The starting design was a helical minibinder of 64 residues, set against the TNase-like domain of human Staphylococcal nuclease domain-containing protein 1.

Target sequence: KPVNAIIEHVRDGSVVRALLLPDYYLVTVMLSGIKCPTFRREADGSETPEPFAAEAKFFTESRLLQRDVQIILESCHNQNILGTILHPNGNITELLLKEGFARCVDWSIAVYTRGAEKLRAAERFAKERRLRIWRD

Starting binder sequence: MKEPKDFTELLIMVGKATRERKKEKGKATKEDVIELIKKYSKTISVEEMLERMRRYKVFREILQ

Co-folded model of the target and the binder:
Amino acid sequence: KPVNAIIEHVRDGSVVRALLLPDYYLVTVMLSGIKCPTFRREADGSETPEPFAAEAKFFTESRLLQRDVQIILESCHNQNILGTILHPNGNITELLLKEGFARCVDWSIAVYTRGAEKLRAAERFAKERRLRIWRD
Amino acid sequence: MKEPKDFTELLIMVGKATRERKKEKGKATKEDVIELIKKYSKTISVEEMLERMRRYKVFREILQ
Repeated sequence: KPVNAIIEHVRDGSVVRALLLPDYYLVTVMLSGIKCPTFRREADGSETPEPFAAEAKFFTESRLLQRDVQIILESCHNQNILGTILHPNGNITELLLKEGFARCVDWSIAVYTRGAEKLRAAERFAKERRLRIWRD
Repeated sequence: MKEPKDFTELLIMVGKATRERKKEKGKATKEDVIELIKKYSKTISVEEMLERMRRYKVFREILQ
């Protein structure tokens, strides 16, 4: 069942912090089926972005940050929630793949409820066009 | 009373309290929300907080 939520913070393109309504639970939500480049913490406390990490984060921020959304809570993994975020203008999970900001993740795509083949097709689209993370 | 660190913490405090008042009294009013903002924060502007809260569906009807 979709849950109403407010997106409070974006950690990377595929990981957000959300306030689940009506109880205002602040949780981490990972987008089911995919993984975006992330930020690596260095020994000196600084962060080094993986290639395209900042761009993927901005892509998600510009679409979701501080917005009302609905989230499908698909699974729990290591105390994080795997979910799909519903927005009228599109499925961010598919969009991230199609733009070349994400790759499919086998263990995660198994819990994705909105058609895993659509995610695989979006990934294929980006690979064929050598977009961003697929540039080689 | 502990001052919230940012808008998010204040939103959580006010949101939870508004829901509790709705449970107790059957409804929550704009005046209830204003009172709660003032109760929980001395530094965050009531007007600024209301402007941000009005953007969310959960508060839109109450704050119009």

Helix 1 of the binder lay across the target's strands and an adjoining loop. Thr8 hydrogen-bonded to target Glu8, Leu11 and Ile12 rested on target Leu19, and Lys16 lay against target Tyr24. Arg19 leaned on target Pro22 and formed a salt bridge with target Asp23. Further along the binder, the loop residue Tyr56 covered target Ile6 and Gln66. In helix 4, the backbone of Lys57 hydrogen-bonded to target Asp68, Val58 met target Leu21, and Phe59 met target Tyr24.

All structures and binding outcomes here are predictions, with no affinity measurements behind them. Each variant was made from the best design so far, called the template, and compared with it. Residues belong to the binder unless marked as the target's.

## Variant 1: position 54

Serine in place of Arg54 left predicted affinity about the same. Neither side chain kept a steady hold on the target from this helix 3 position. Nearby, Tyr56 gained a hydrogen bond to target Glu8 and contact with target Arg67, without evident benefit. The starting design remained the template.

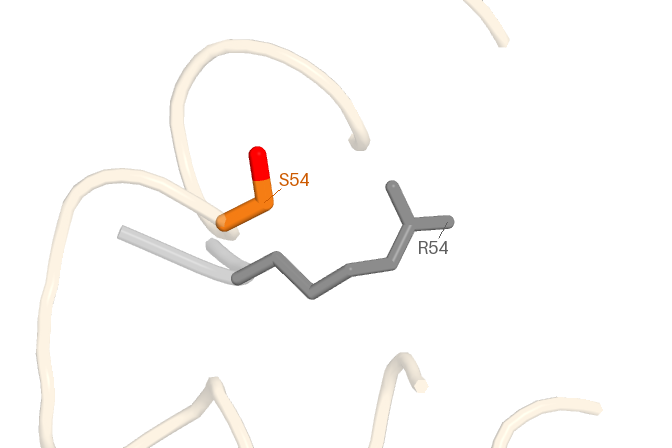
Serine in place of Arg54, with no target residue near enough to draw; close-ups show the old side chain in gray, the new in orange and target residues in blue. Only one of the repeated predictions is pictured each time, with dashes for its possible hydrogen bonds; the text follows the consensus of the predictions, so the two can differ.

## Variant 2: position 15

Alanine in place of Gly15 was expected to reduce affinity. The glycine, in helix 1, had just grazed target Tyr24, and with alanine the binder could not be placed reliably on the target. Alanine usually suits a helix better than glycine, so the likelier problem was a lack of room for its methyl group beside the target's ring. Glycine stayed.

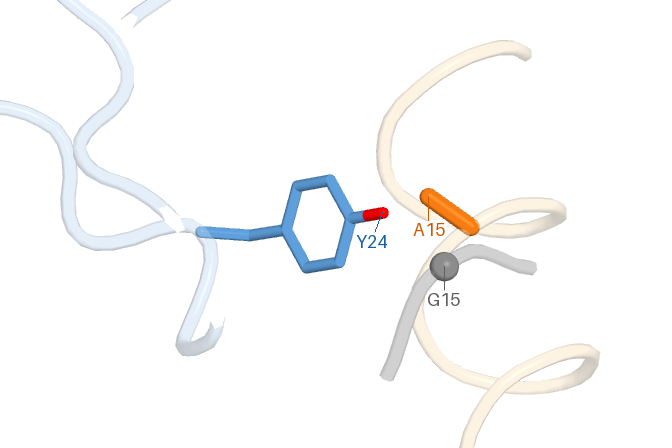
Alanine in place of Gly15, beside target Tyr24.

## Variant 3: position 16

With tryptophan in place of Lys16, predicted affinity fell. Lysine has a flexible hydrocarbon stem that can lie along an aromatic ring, which may describe how it met target Tyr24. A rigid, bulky indole perhaps could not do the same, though the variant's placement was too uncertain to show this. The mutation was dropped.

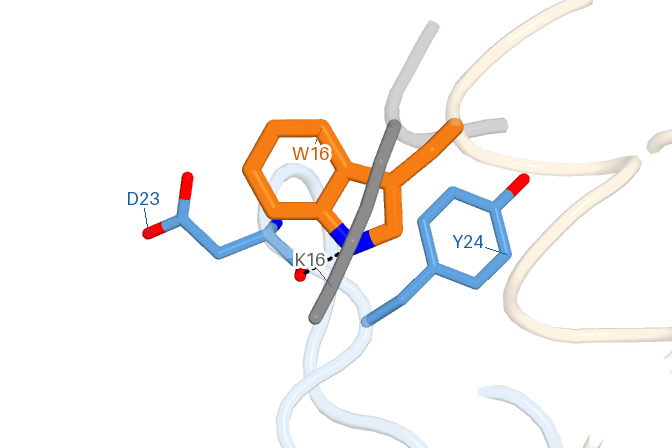
Tryptophan in place of Lys16, with target Asp23 and Tyr24.

## Variant 4: position 19

Asparagine in place of Arg19 brought a predicted gain. This helix 1 position gave up its packing against target Pro22 and its salt bridge to target Asp23, and instead hydrogen-bonded to that proline's backbone. Tyr56 also gained contact with target Arg67. Exposed salt bridges often contribute little, and a short amide may have gripped the target's loop at less cost in flexibility. This variant became the template.

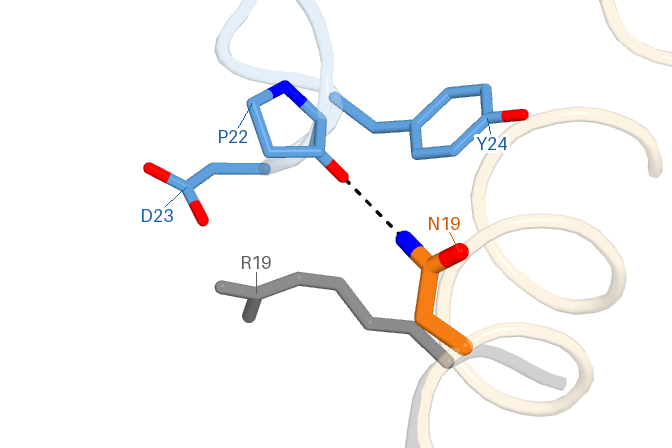
Asparagine in place of Arg19, with target Pro22, Asp23 and Tyr24.

## Variant 5: position 56

Serine in place of Tyr56 produced a large predicted loss. In the template, this loop tyrosine spread over target Ile6, Gln66, Arg67 and Asp68; without it, no dependable binding arrangement emerged. Serine retains a hydroxyl but lacks the ring, which suggested that the broad aromatic surface was what mattered. Tyrosine was retained.

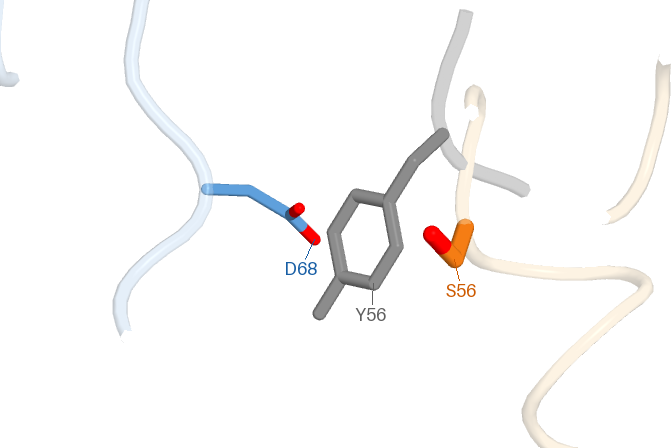
Serine in place of Tyr56, with target Asp68 and the old binder overlaid on the new pose.

## Variant 6: positions 11, 15 and 58

Alanine in place of both Leu11 and Gly15, with glutamate in place of Val58, made predicted affinity fall sharply. In the template, Leu11 had lightly brushed target Ile6, Leu19 and Tyr24, Gly15 had skimmed that same tyrosine, and the Val58 backbone had hydrogen-bonded to target Asp68. The variant had no well-defined placement. Glutamate may have been repelled by target Asp68, but Ala15 had already been unfavorable alone, and the effects could not be separated. None was carried forward.

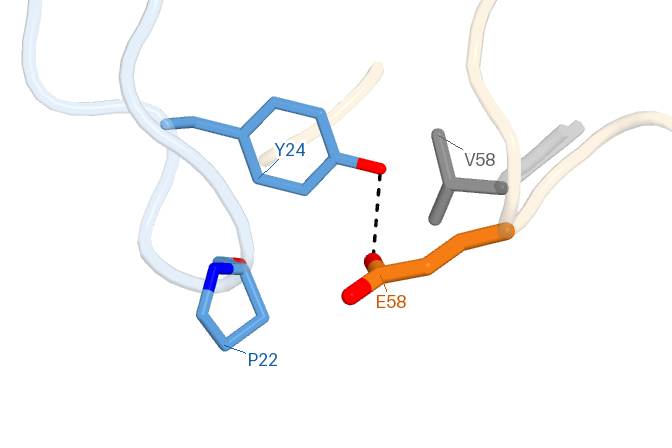
Glutamate in place of Val58, with target Pro22 and Tyr24 and the old binder superimposed on the new pose.

## Variant 7: position 46

Threonine in place of Val46 made no appreciable difference to predicted affinity. Neither of these similarly shaped residues held a lasting target contact from helix 3. Elsewhere, Leu11 settled against target Leu19 and Tyr56 hydrogen-bonded to target Glu8, while Thr8 lost its packing against that glutamate and Arg55 approached the like-charged target Arg67. These shifts may have offset one another, and the template was unchanged.

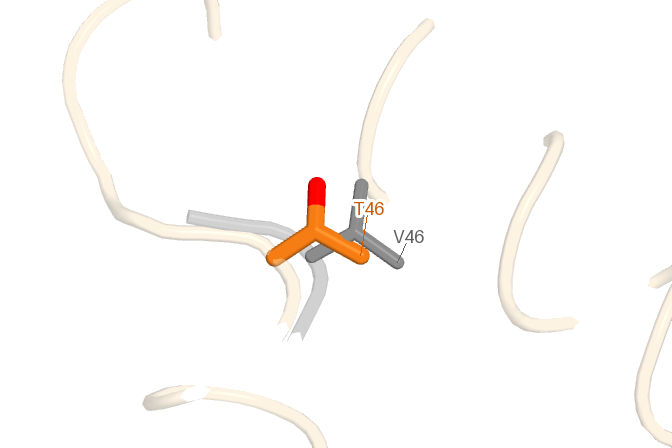
Threonine in place of Val46, with no target residue close enough to appear.

## Variant 8: positions 15, 19 and 56

Tyrosine in place of both Gly15 and Asn19, with aspartate in place of Tyr56, was expected to reduce affinity greatly. The template's light touch on target Tyr24, hydrogen bond to target Pro22 and broad Tyr56 contact gave way to an uncertain pose. Crowding at position 15, removal of the amide, or a negative charge near target Asp68 could each have contributed. The variant was set aside.

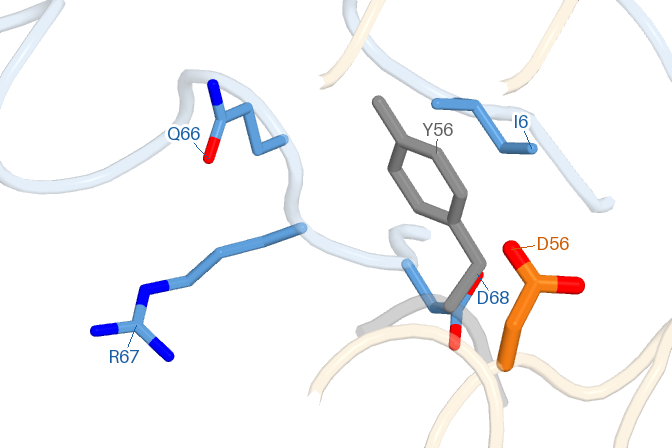
Aspartate in place of Tyr56, with target Ile6, Gln66, Arg67 and Asp68.

## Variant 9: position 11

With phenylalanine in place of Leu11, predicted affinity rose. Leucine had only skimmed target Ile6, Leu19 and Tyr24, whereas phenylalanine sat firmly against them. The larger ring seemed to fill this hydrophobic patch on the target's strands more completely, outweighing the contact that Tyr56 lost with target Arg67. Phe11 joined Asn19 in the template.

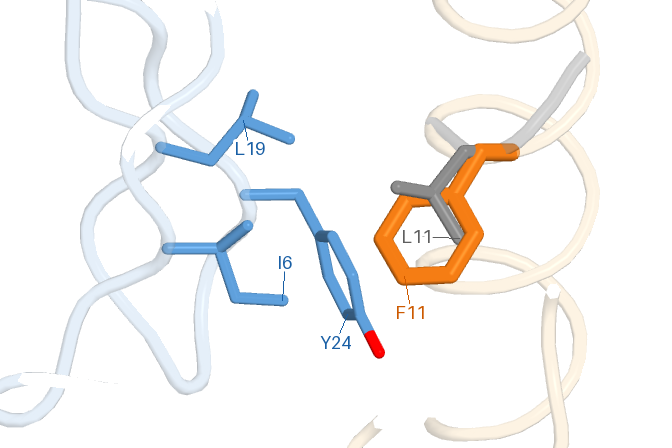
Phenylalanine in place of Leu11, with target Ile6, Leu19 and Tyr24.

## Variant 10: position 60

Tyrosine in place of Arg60 gave a predicted loss. The arginine, in helix 4, had made glancing contact with target Asp68, while tyrosine found no steady partner. Arg55 also lost its hydrogen bond to target Gln66, Tyr56 its packing there, and Lys57 its backbone hydrogen bond to target Asp68. A positive charge near that aspartate may have helped position the whole segment. Arginine stayed.

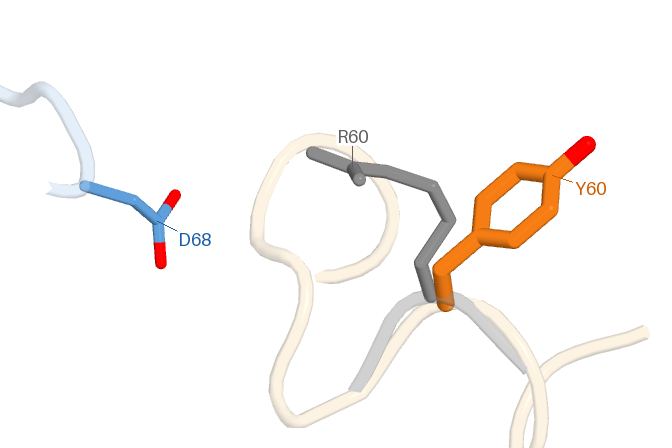
Tyrosine in place of Arg60, with target Asp68.

## Variant 11: positions 12, 16 and 60

Tryptophan in place of Ile12, leucine in place of Lys16 and tyrosine in place of Arg60 together caused a large predicted loss. Ile12 had rested on target Leu19 and Tyr24, Lys16 had lain along that tyrosine, and Arg60 had grazed target Asp68. No trustworthy new contacts could be read. Tyr60 alone had cost less, suggesting that one or both helix 1 mutations added to the damage. The template stood.

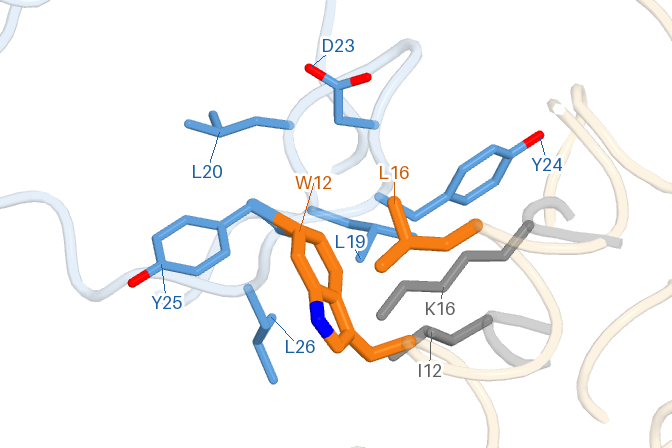
Tryptophan in place of Ile12 and leucine in place of Lys16, with target residues including Leu19, Asp23 and Tyr24.

## Variant 12: position 17

With serine in place of Ala17, predicted affinity held roughly level. Although in helix 1, this position made no persistent target contact with either side chain. Arg60 gained a salt bridge to target Asp68, a reminder that an added contact need not improve a design. The mutation was not kept.

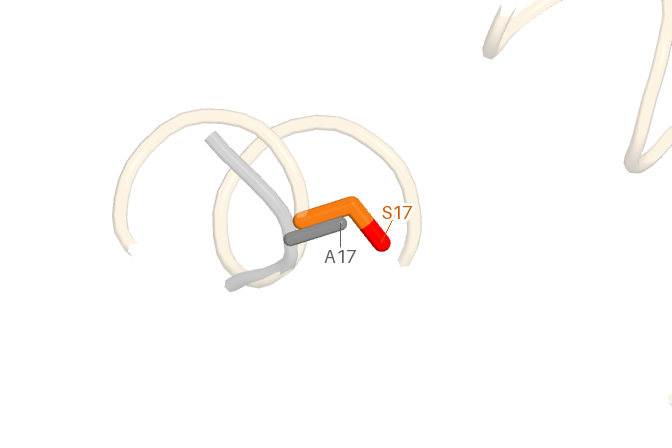
Serine in place of Ala17, with no target residue within drawing range.

## Variant 13: positions 12, 19 and 55

Tryptophan in place of Ile12, valine in place of Asn19 and lysine in place of Arg55 sent predicted affinity steeply down. Ile12 had nestled against target Leu19 and Tyr24, while Asn19 and Arg55 had hydrogen-bonded to target Pro22 and Gln66, respectively. The new binder's position was unresolved. Trp12 had again accompanied a large loss, hinting at too much bulk, but it was never tested alone. All three were discarded.

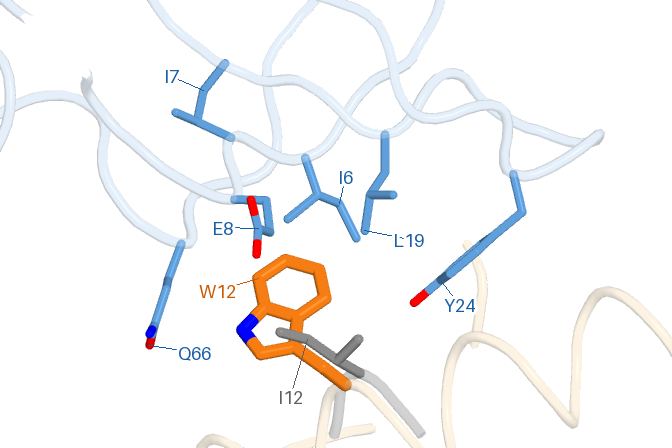
Tryptophan in place of Ile12, with target residues including Ile6, Leu19 and Tyr24 and the old binder overlaid on the new pose.

## Variant 14: position 11

Tyrosine in place of Phe11 was expected to reduce affinity severely. Phenylalanine had pressed against target Ile6, Leu19 and Tyr24, and one added hydroxyl left the binder without a convincing fit. That group may have clashed, or been buried in a nonpolar patch without a hydrogen-bond partner. The template kept phenylalanine.

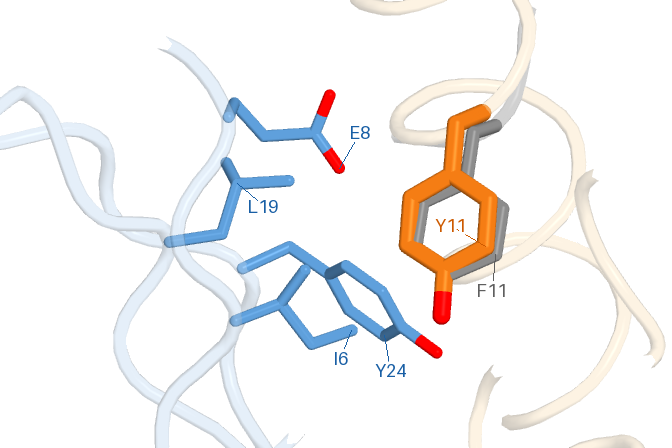
Tyrosine in place of Phe11, with target Ile6, Glu8, Leu19 and Tyr24.

## Variant 15: positions 11, 58 and 61

Leucine in place of Phe11, arginine in place of Val58 and lysine in place of Glu61 yielded a large predicted gain. Val58 had only brushed target Tyr24 in the template, whereas Arg58 lay against target Ile6 and Asp68 and formed a salt bridge with the latter. The restored Leu11 made only faint contact with target Leu19 and Tyr24, and position 61 had no steady contact before or after.

The neighbors rearranged too. Lys57 left target Asp68, made a backbone-to-backbone hydrogen bond with target Gln66 and leaned on target Arg67 despite their like charges, while Arg55 lost its hydrogen bond to target Gln66. The contacts pointed toward Arg58, but this variant alone could not assign the credit. It became the template, with all three mutations.

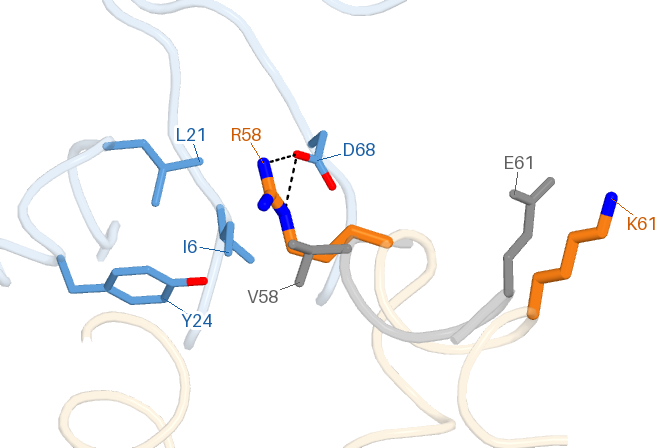
Arginine in place of Val58 and lysine in place of Glu61, with target Ile6, Leu21, Tyr24 and Asp68 and the old binder superimposed on the new pose.

## Variant 16: position 58

With isoleucine in place of Arg58, predicted affinity fell a long way. Isoleucine met target Leu21 and hydrogen-bonded through its backbone to target Asp68, but the salt bridge and the packing against target Ile6 were gone. Lys57 lost its new contacts, while Arg55 regained target Gln66 and Tyr56 spread onto target Arg67 and Asp68. This single mutation showed the importance of Arg58, probably because it combined reach with a complementary charge. Arginine stayed.

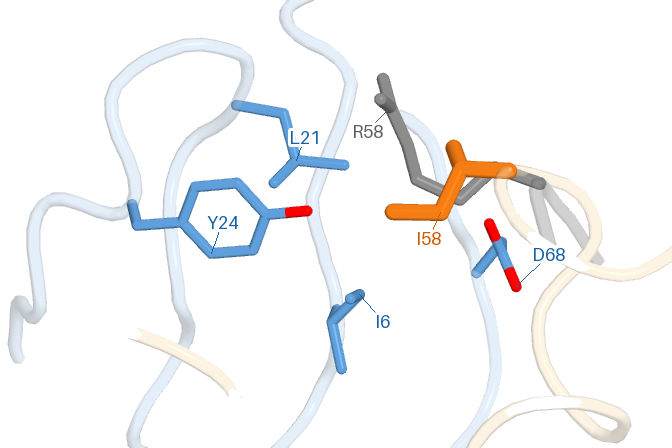
Isoleucine in place of Arg58, with target Ile6, Leu21, Tyr24 and Asp68 and the old binder overlaid on the new pose.

## The final design and what the target favored

Variant 15 was the best overall, with a confidently modelled interface and a large predicted gain over the start. It carried asparagine in place of Arg19, arginine in place of Val58 and lysine in place of Glu61.

Final binder sequence: MKEPKDFTELLIMVGKATNERKKEKGKATKEDVIELIKKYSKTISVEEMLERMRRYKRFRKILQ

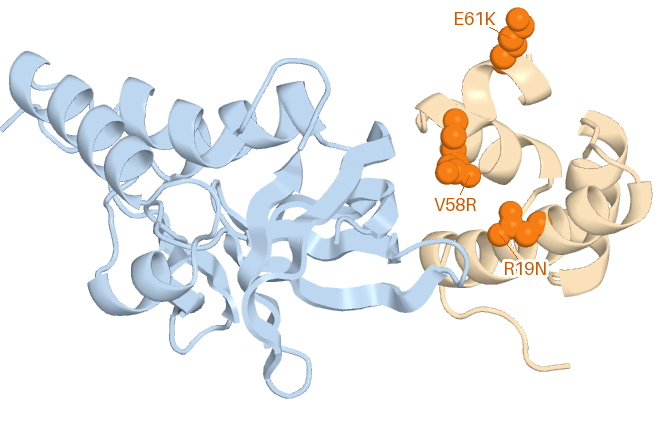
The whole final complex, with the target in pale blue, the binder in pale orange and side chains that differ from the start as orange spheres.

Along helix 1, the predictions favored a close fit around target Leu19 and Tyr24: glycine at 15, flexible lysine at 16 and, less certainly, a medium-sized hydrophobic residue at 12. At 19 they preferred a short amide bonding to the backbone of target Pro22. Thr8 hydrogen-bonded to target Glu8 but was never varied. Position 11 suited a nonpolar side chain; phenylalanine beat leucine in a direct comparison, although it was never combined with Arg58.

Around target Ile6 and Gln66 to Asp68, the predictions favored an aromatic ring at 56, a backbone hydrogen bond from 57 and a long, positively charged arginine at 58. Arg60 was worth keeping, while the contribution of Lys61 remained unknown. They disfavored extra bulk at 15 or 16, a ring hydroxyl at 11, a small polar residue at 56 and a plain hydrophobic replacement for Arg58. Mutations at 17, 46 and 54, which had no steady target contact, changed little.